The target is an OmpA-like domain-containing protein from Alphaproteobacteria.

Target sequence: MAVPTPPEPKAESTASLTTGEDGRLIRVVFDESQSKLPETAKPNLLKLADQVKNQRDVRLQLQAYAGGEDLKSNRARRLSLSRALSVRSFLIESGIRSTRIDVRALGDKTSDEPKNRVDITLAPR

Starting minibinder sequence: SDLIMEYLKQHPRPKGELIAVARAYKRNGGKIPEKDLLFLKKHFGFYEIEHASDFLEMVLEALAAQ

The predicted pose of the binder on its target:
Amino acid sequence: MAVPTPPEPKAESTASLTTGEDGRLIRVVFDESQSKLPETAKPNLLKLADQVKNQRDVRLQLQAYAGGEDLKSNRARRLSLSRALSVRSFLIESGIRSTRIDVRALGDKTSDEPKNRVDITLAPR
Amino acid sequence: SDLIMEYLKQHPRPKGELIAVARAYKRNGGKIPEKDLLFLKKHFGFYEIEHASDFLEMVLEALAAQ
């Protein structure tokens, strides 16, 4: 008896915009030492913006990180800030009001991998 | 290195005010008046004051490199 359900689709492209209740909506991974928003992240960010632009009570928090063996903590914080601003700029250009986007530049203060990332979560009210 | 300046080119409306805030920050010995902190939170979404100070240092560095 064959199971006609589609096999587990392996990484069918990018992160889904459908969200669980764990609070993380999207993770954007950056190349080491870079803060330019990857082109591959833009479609999912646009989908997120479209999903939330009509939910006026939704606020987003960008939790940005940076890491590298030769990267000191103060420089990691600056790089993570630049990454958060790159993501924030794209969300604003995509129609999200600037007052709905909070930034936390956390530098190397993460135990999760990959360190070079921005996580987008629902901001606490 | 010039990411701050690229960001400001995309969002020119607060650029003049941001430059004035950064210069006042420098003149005030690294202190941010409450009015300027509210501006930074509104337009740049900073959650903590440390991030505002780091951002203004980056702005000042970028302006000096012009």

All structures and effects described here come from computed predictions, not measurements.

The first candidate, carrying E57->R and E61->Y, is predicted to show weaker binding than the starting design, which remains the current lead. Both edits lie in the binder's fourth helix, where E57 only grazes target R78 and E61 forms a salt bridge with it. The edited binder cannot be placed reliably on the target. Removing the bridge and bringing a positive charge near an arginine could each be costly, but their effects are not separated.

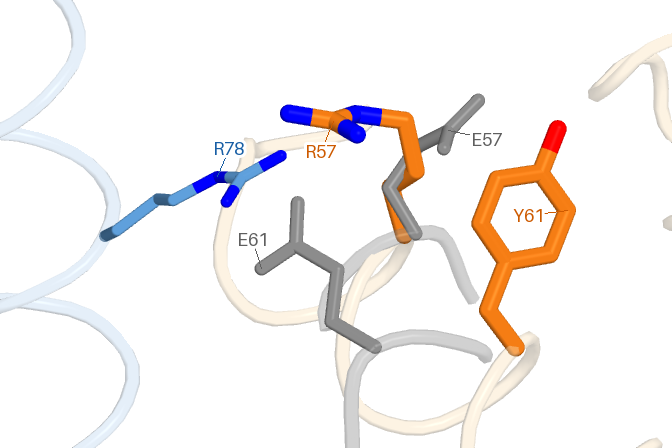
E57->R and E61->Y near target R78, with the variant laid onto the earlier pose (old side chains gray, new ones orange, target residues blue). Dashes in these pictures mark polar contacts in a single prediction; the text counts only contacts that most of the models share.

The E57->Q variant is, as modelled, no different from the current lead in binding. Glutamine brushes target R78 just as lightly as glutamate does, which suggests that the negative charge at binder position 57 contributes little. The edit is not kept.

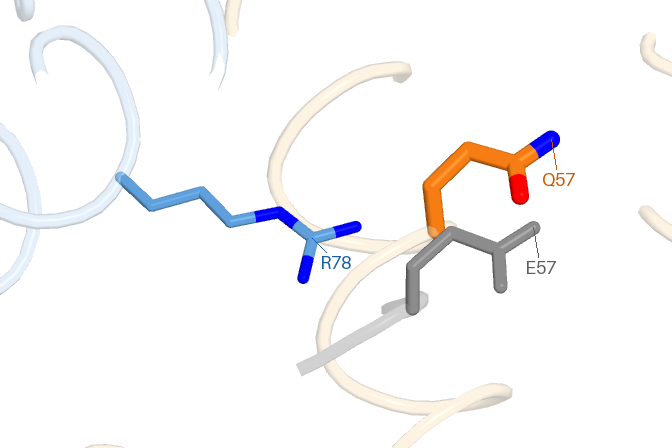
E57->Q beside target R78.

Under D54->S and E61->Q, predicted affinity for the target goes down. In the current lead, D54 on the fourth helix rests against target R77 and pairs with its charge, while E61 pairs with target R78. With both acids neutralized, no dependable binding arrangement emerges. Polarity alone seems a poor substitute for charge opposite these arginines, although either edit could account for the loss.

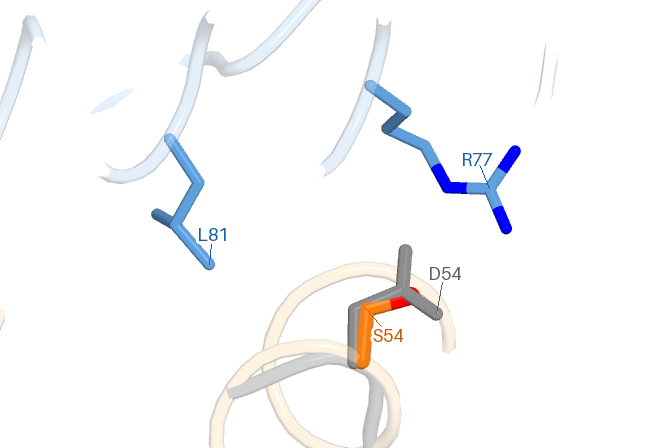
D54->S near target R77 and L81, with the variant laid onto the earlier pose.

For the K42->E variant, we would expect binding on par with the current lead's. K42, in the binder's third helix, makes glancing contact with target R88, S98 and T99, and glutamate retains only the touch on T99. Elsewhere, binder E50 meets target R77, while binder Y7 leaves target L85 and binder H11 loses its hydrogen bond to target S89. Tolerance of a charge reversal fits a side chain at the rim of the interface. The current lead is unchanged.

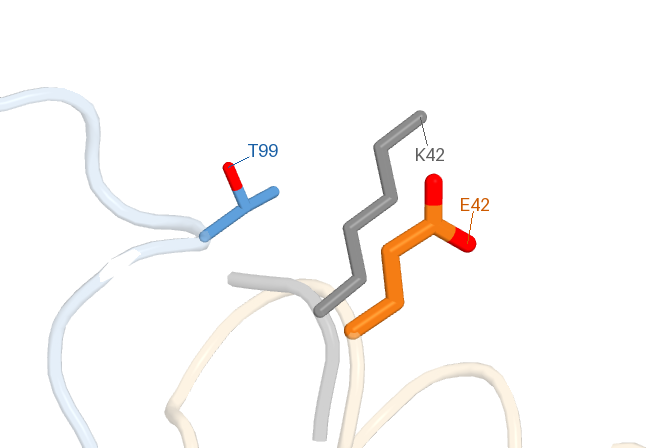
K42->E beside target T99.

The binder bearing F55->Y is predicted to hold the target less well than the current lead. F55, in the fourth helix, lies against target L81, and with tyrosine there the binder's placement becomes uncertain. Since the only addition is a hydroxyl, a likely reading is that this nonpolar contact offers it too little room or no hydrogen-bonding partner.

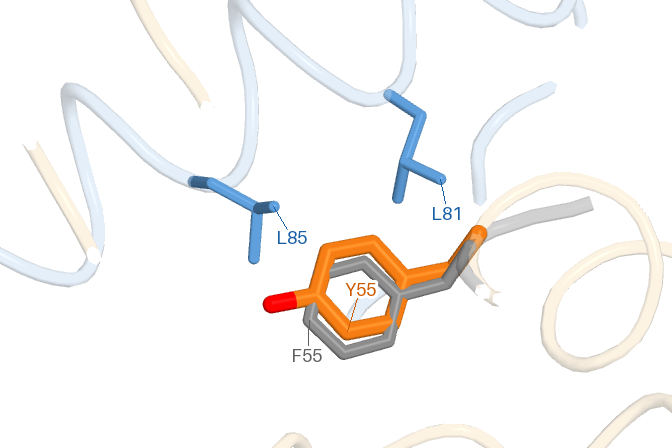
F55->Y with target L81 and L85.

Set against the current lead, H11->Y comes out equivalent in computed binding. The histidine, in a binder loop, touches target S89 and hydrogen-bonds to it. The longer tyrosine instead reaches target I92 and S98, forming a hydrogen bond with the latter. One set of contacts apparently compensates for the other, and H11 stays.

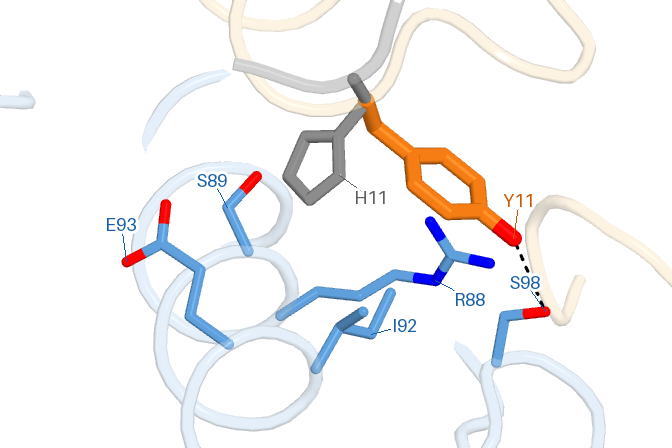
H11->Y among target R88, S89, I92, E93 and S98.

The candidate combining K42->Q and E57->D is expected to bind on par with the current lead. Binder Q42 replaces lysine's fleeting contacts with a backbone hydrogen bond to target S98, while the shorter acid at binder position 57 has no persistent contact with target R78 or any other target residue. Both positions again look peripheral, and neither edit is retained.

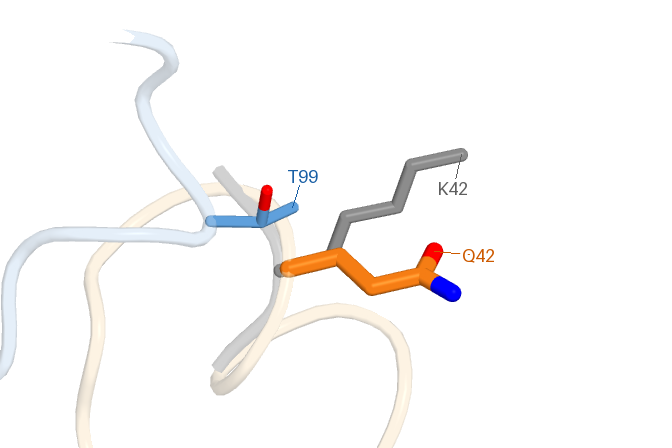
K42->Q beside target T99.

The G45->Y variant is predicted to be a weaker binder than the current lead. G45 sits in the loop between the binder's third and fourth helices, where its backbone hydrogen-bonds to the backbone of V103 in a target strand. The tyrosine variant has no well-defined position on the target. Pairing main chains requires a close approach, which glycine's small size and conformational freedom probably permit and a bulky ring hinders.

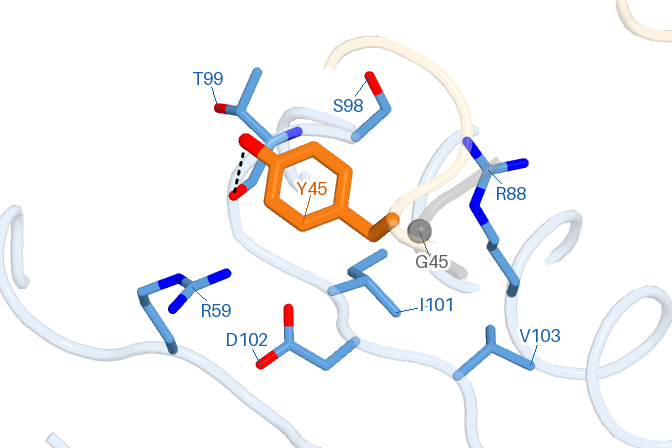
G45->Y with surrounding target residues, including R88, I101, D102 and V103.

Under K42->V and E57->Y, computed affinity holds steady. Where the original residues only skim the surface, binder V42 makes a backbone hydrogen bond to target S98 and binder Y57 leans on target R78. Binder Y47 also gains a hydrogen bond to target R59. The contacts do not explain why these additions bring no benefit, and the edits are dropped.

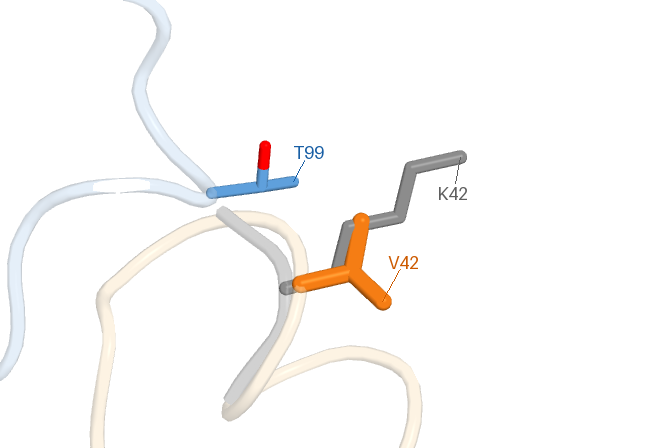
K42->V beside target T99.

For M58->D, we would expect weaker binding than the current lead's. The methionine extends from the binder's fourth helix to lie against target R78 and L81, whereas the aspartate variant yields no trustworthy complex. An acid might seem suited to a nearby arginine, but arginine also has a hydrocarbon stem. Together with leucine, that stem plausibly favors a long nonpolar neighbor over a short charged one.

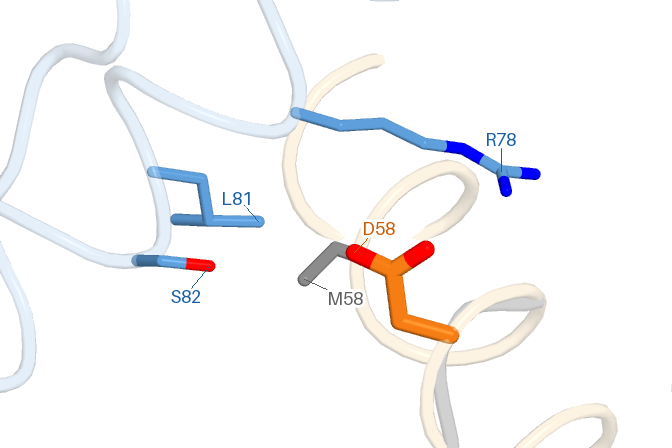
M58->D near target R78, L81 and S82, with the variant laid onto the earlier pose.

The binder bearing L3->F is predicted to hold the target better than the current lead. In the binder's first helix, leucine contacts target S35 and S82. Phenylalanine keeps S82 and exchanges S35 for target L85, which binder Y7 also touches. The gain probably comes from giving a hydrophobic side chain a hydrophobic partner in place of a small polar one. This candidate becomes the current lead.

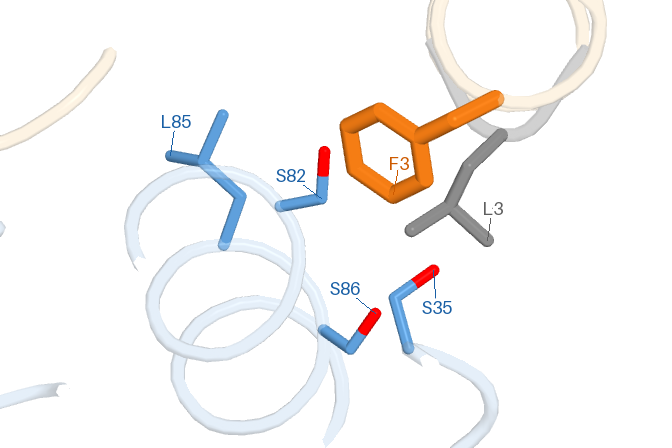
L3->F with target S35, S82, L85 and S86.

Compared with this new lead, H51->N is far stronger in predicted binding. H51, in the fourth helix, contacts target R104 and A105 and hydrogen-bonds to the A105 backbone. Asparagine preserves both interactions with A105 but gives up R104, and binder F55 loses contact with target L81. A smaller side chain may fit more comfortably against the target strand, though the contacts alone do not explain so large a gain. The edit is carried forward.

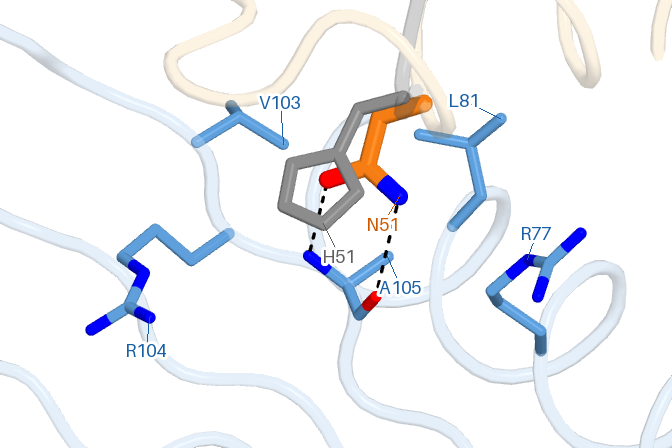
H51->N with target R77, L81, V103, R104 and A105.

The F46->I variant is expected to show much stronger binding than the current lead. Phenylalanine in this binder loop touches target L81 and V103, while isoleucine touches only L81. Around it, binder K41 gains a salt bridge to target D102, and binder E48 settles against target R104. Binder Y47 gives up its main-chain hydrogen bond to target V103 and its contact with R104, and hydrogen-bonds to target Q61 instead. The smaller, branched side chain may let the loop reseat favorably along the target's strands. This edit joins the current lead.

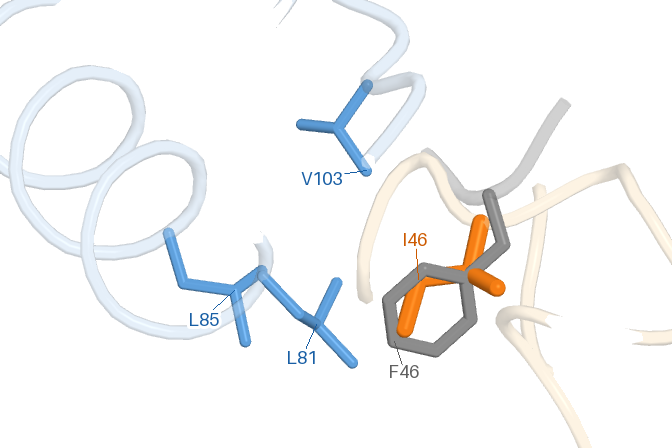
F46->I with target L81, L85 and V103.

The candidate with E17->R and H43->N is, as modelled, a stronger binder than the current lead. Position 17, in the binder's second helix, makes no lasting target contact with either side chain. Position 43, in the third helix, keeps its backbone hydrogen bond to target R88. The contacts therefore leave the improvement unexplained, and neither edit can be credited alone. Both are carried forward.

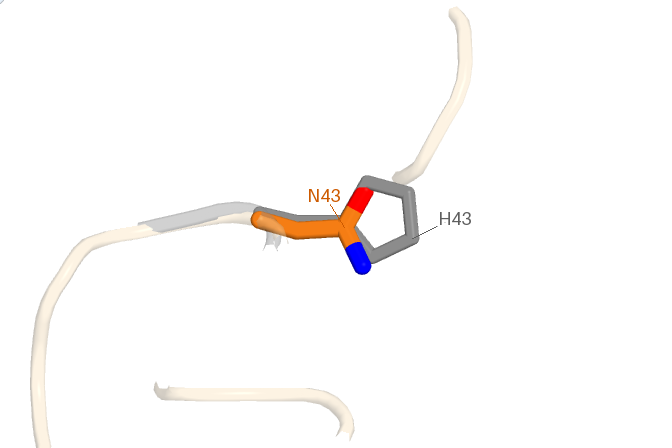
H43->N, with no target residue close enough to be drawn.

Under E48->D and N51->D, predicted affinity stays about level. In the binder loop, D48 preserves glutamate's contact and salt bridge with target R104. Binder D51 keeps asparagine's interactions with target A105 and adds salt bridges to target R77 and R104, but binder E50 and D54 no longer rest against target R77 and R78, respectively. These losses, or the cost of stripping water from another charge, may offset the new bridges. The current lead stands.

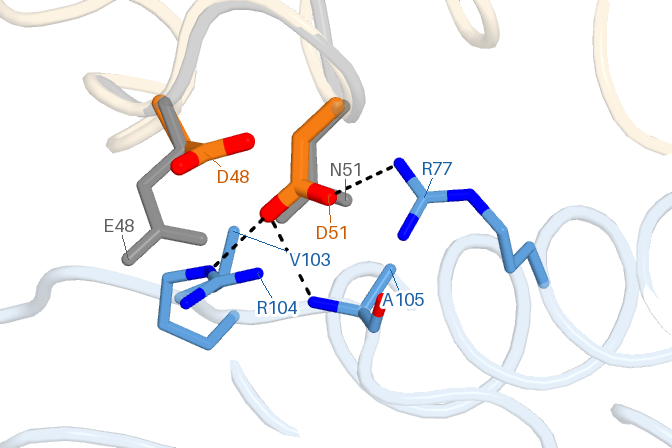
N51->D and E48->D with target R77, V103, R104 and A105.

For Y7->E, we would expect binding to be far weaker than the current lead's. The tyrosine in the binder's first helix lies against target L85, whereas glutamate forms a salt bridge with target R88 and a hydrogen bond with target S89. Meanwhile, binder F3 loses target S82, and binder H11 loses its hold on S89. The new polar pairings seem to come at the expense of how the first helix and the following loop sit on the target.

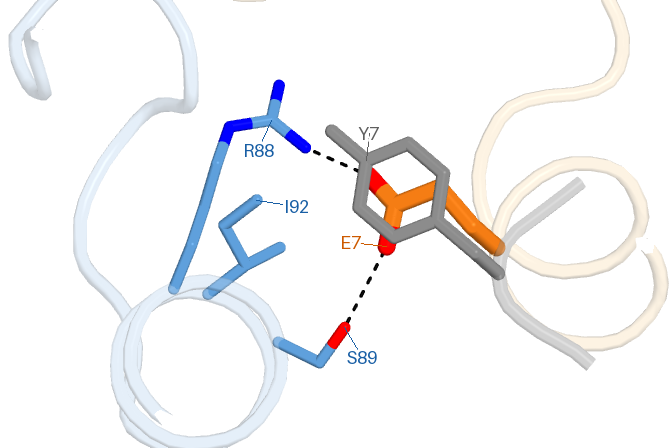
Y7->E near target R88, S89 and I92, with the old binder laid onto the new pose.

The binder bearing H11->Q and E48->D is predicted to hold the target less well than the current lead. Glutamine only skims target S89, without histidine's hydrogen bond, and binder D48 fails to maintain glutamate's salt bridge to target R104 or any other stable contact. Because D48 does keep that bridge when paired with N51->D, its behavior appears to depend on context, and the decline cannot be assigned to one edit. Neither is kept.

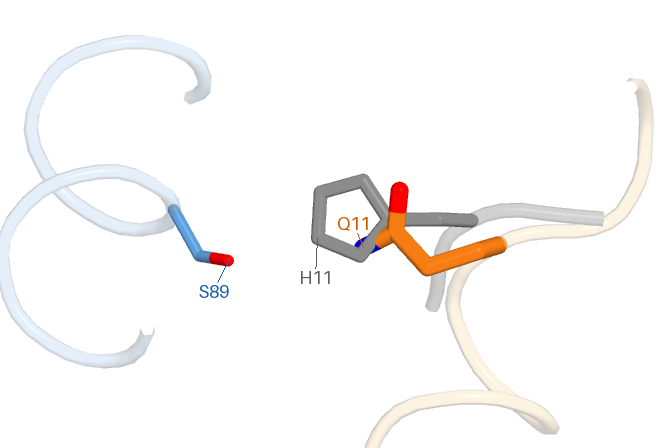
H11->Q beside target S89.

The best design overall carries L3->F, E17->R, H43->N, F46->I and H51->N. It is predicted to bind far more strongly than the starting design, and its interface is modelled with confidence.

Final sequence: SDFIMEYLKQHPRPKGRLIAVARAYKRNGGKIPEKDLLFLKKNFGIYEIENASDFLEMVLEALAAQ

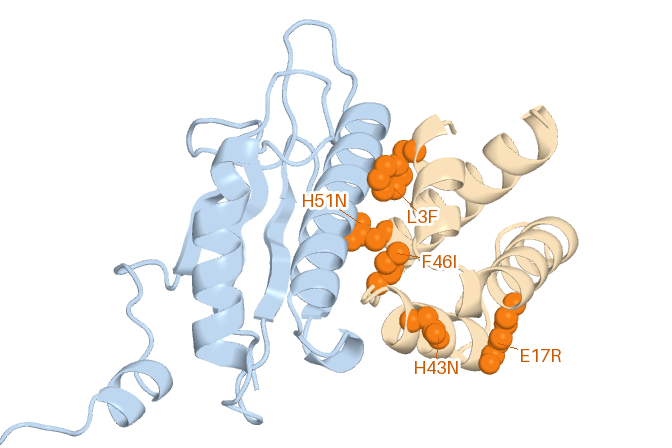
The whole final complex, with the target pale blue, the binder pale orange and the side chains that differ from the start as orange spheres.

Against this target, the predictions favor nonpolar cover for the helical face bearing L81 and L85. Binder F3, Y7, I46 and F55 supply it, with F55 touching both leucines in the final complex and M58 lying against neighboring target R78. The preferred size depends on the site: an aromatic ring outperforms leucine at binder position 3, while isoleucine greatly outperforms a ring at 46. Along the target's strands, the predictions favor compact residues, with glycine at binder position 45 pairing with the V103 backbone and a short polar side chain such as asparagine at 51 bonding to the A105 backbone.

Around this center, the favored design complements the target's charges. Binder E48, D54 and E61 meet target R104, R77 and R78, respectively, and binder K41 meets target D102. Binder H11, N43 and Y47 add hydrogen bonds to target S89, R88 and Q61, although the benefit of N43 is seen only together with binder R17. Binder positions 42 and 57 accept varied side chains without predicted gain. The predictions disfavor acids at binder positions 7 and 58, tyrosine at 45 or 55, and the paired edits that remove acids bridging to target R77 or R78. They also caution against pursuing a new salt bridge when it displaces existing packing.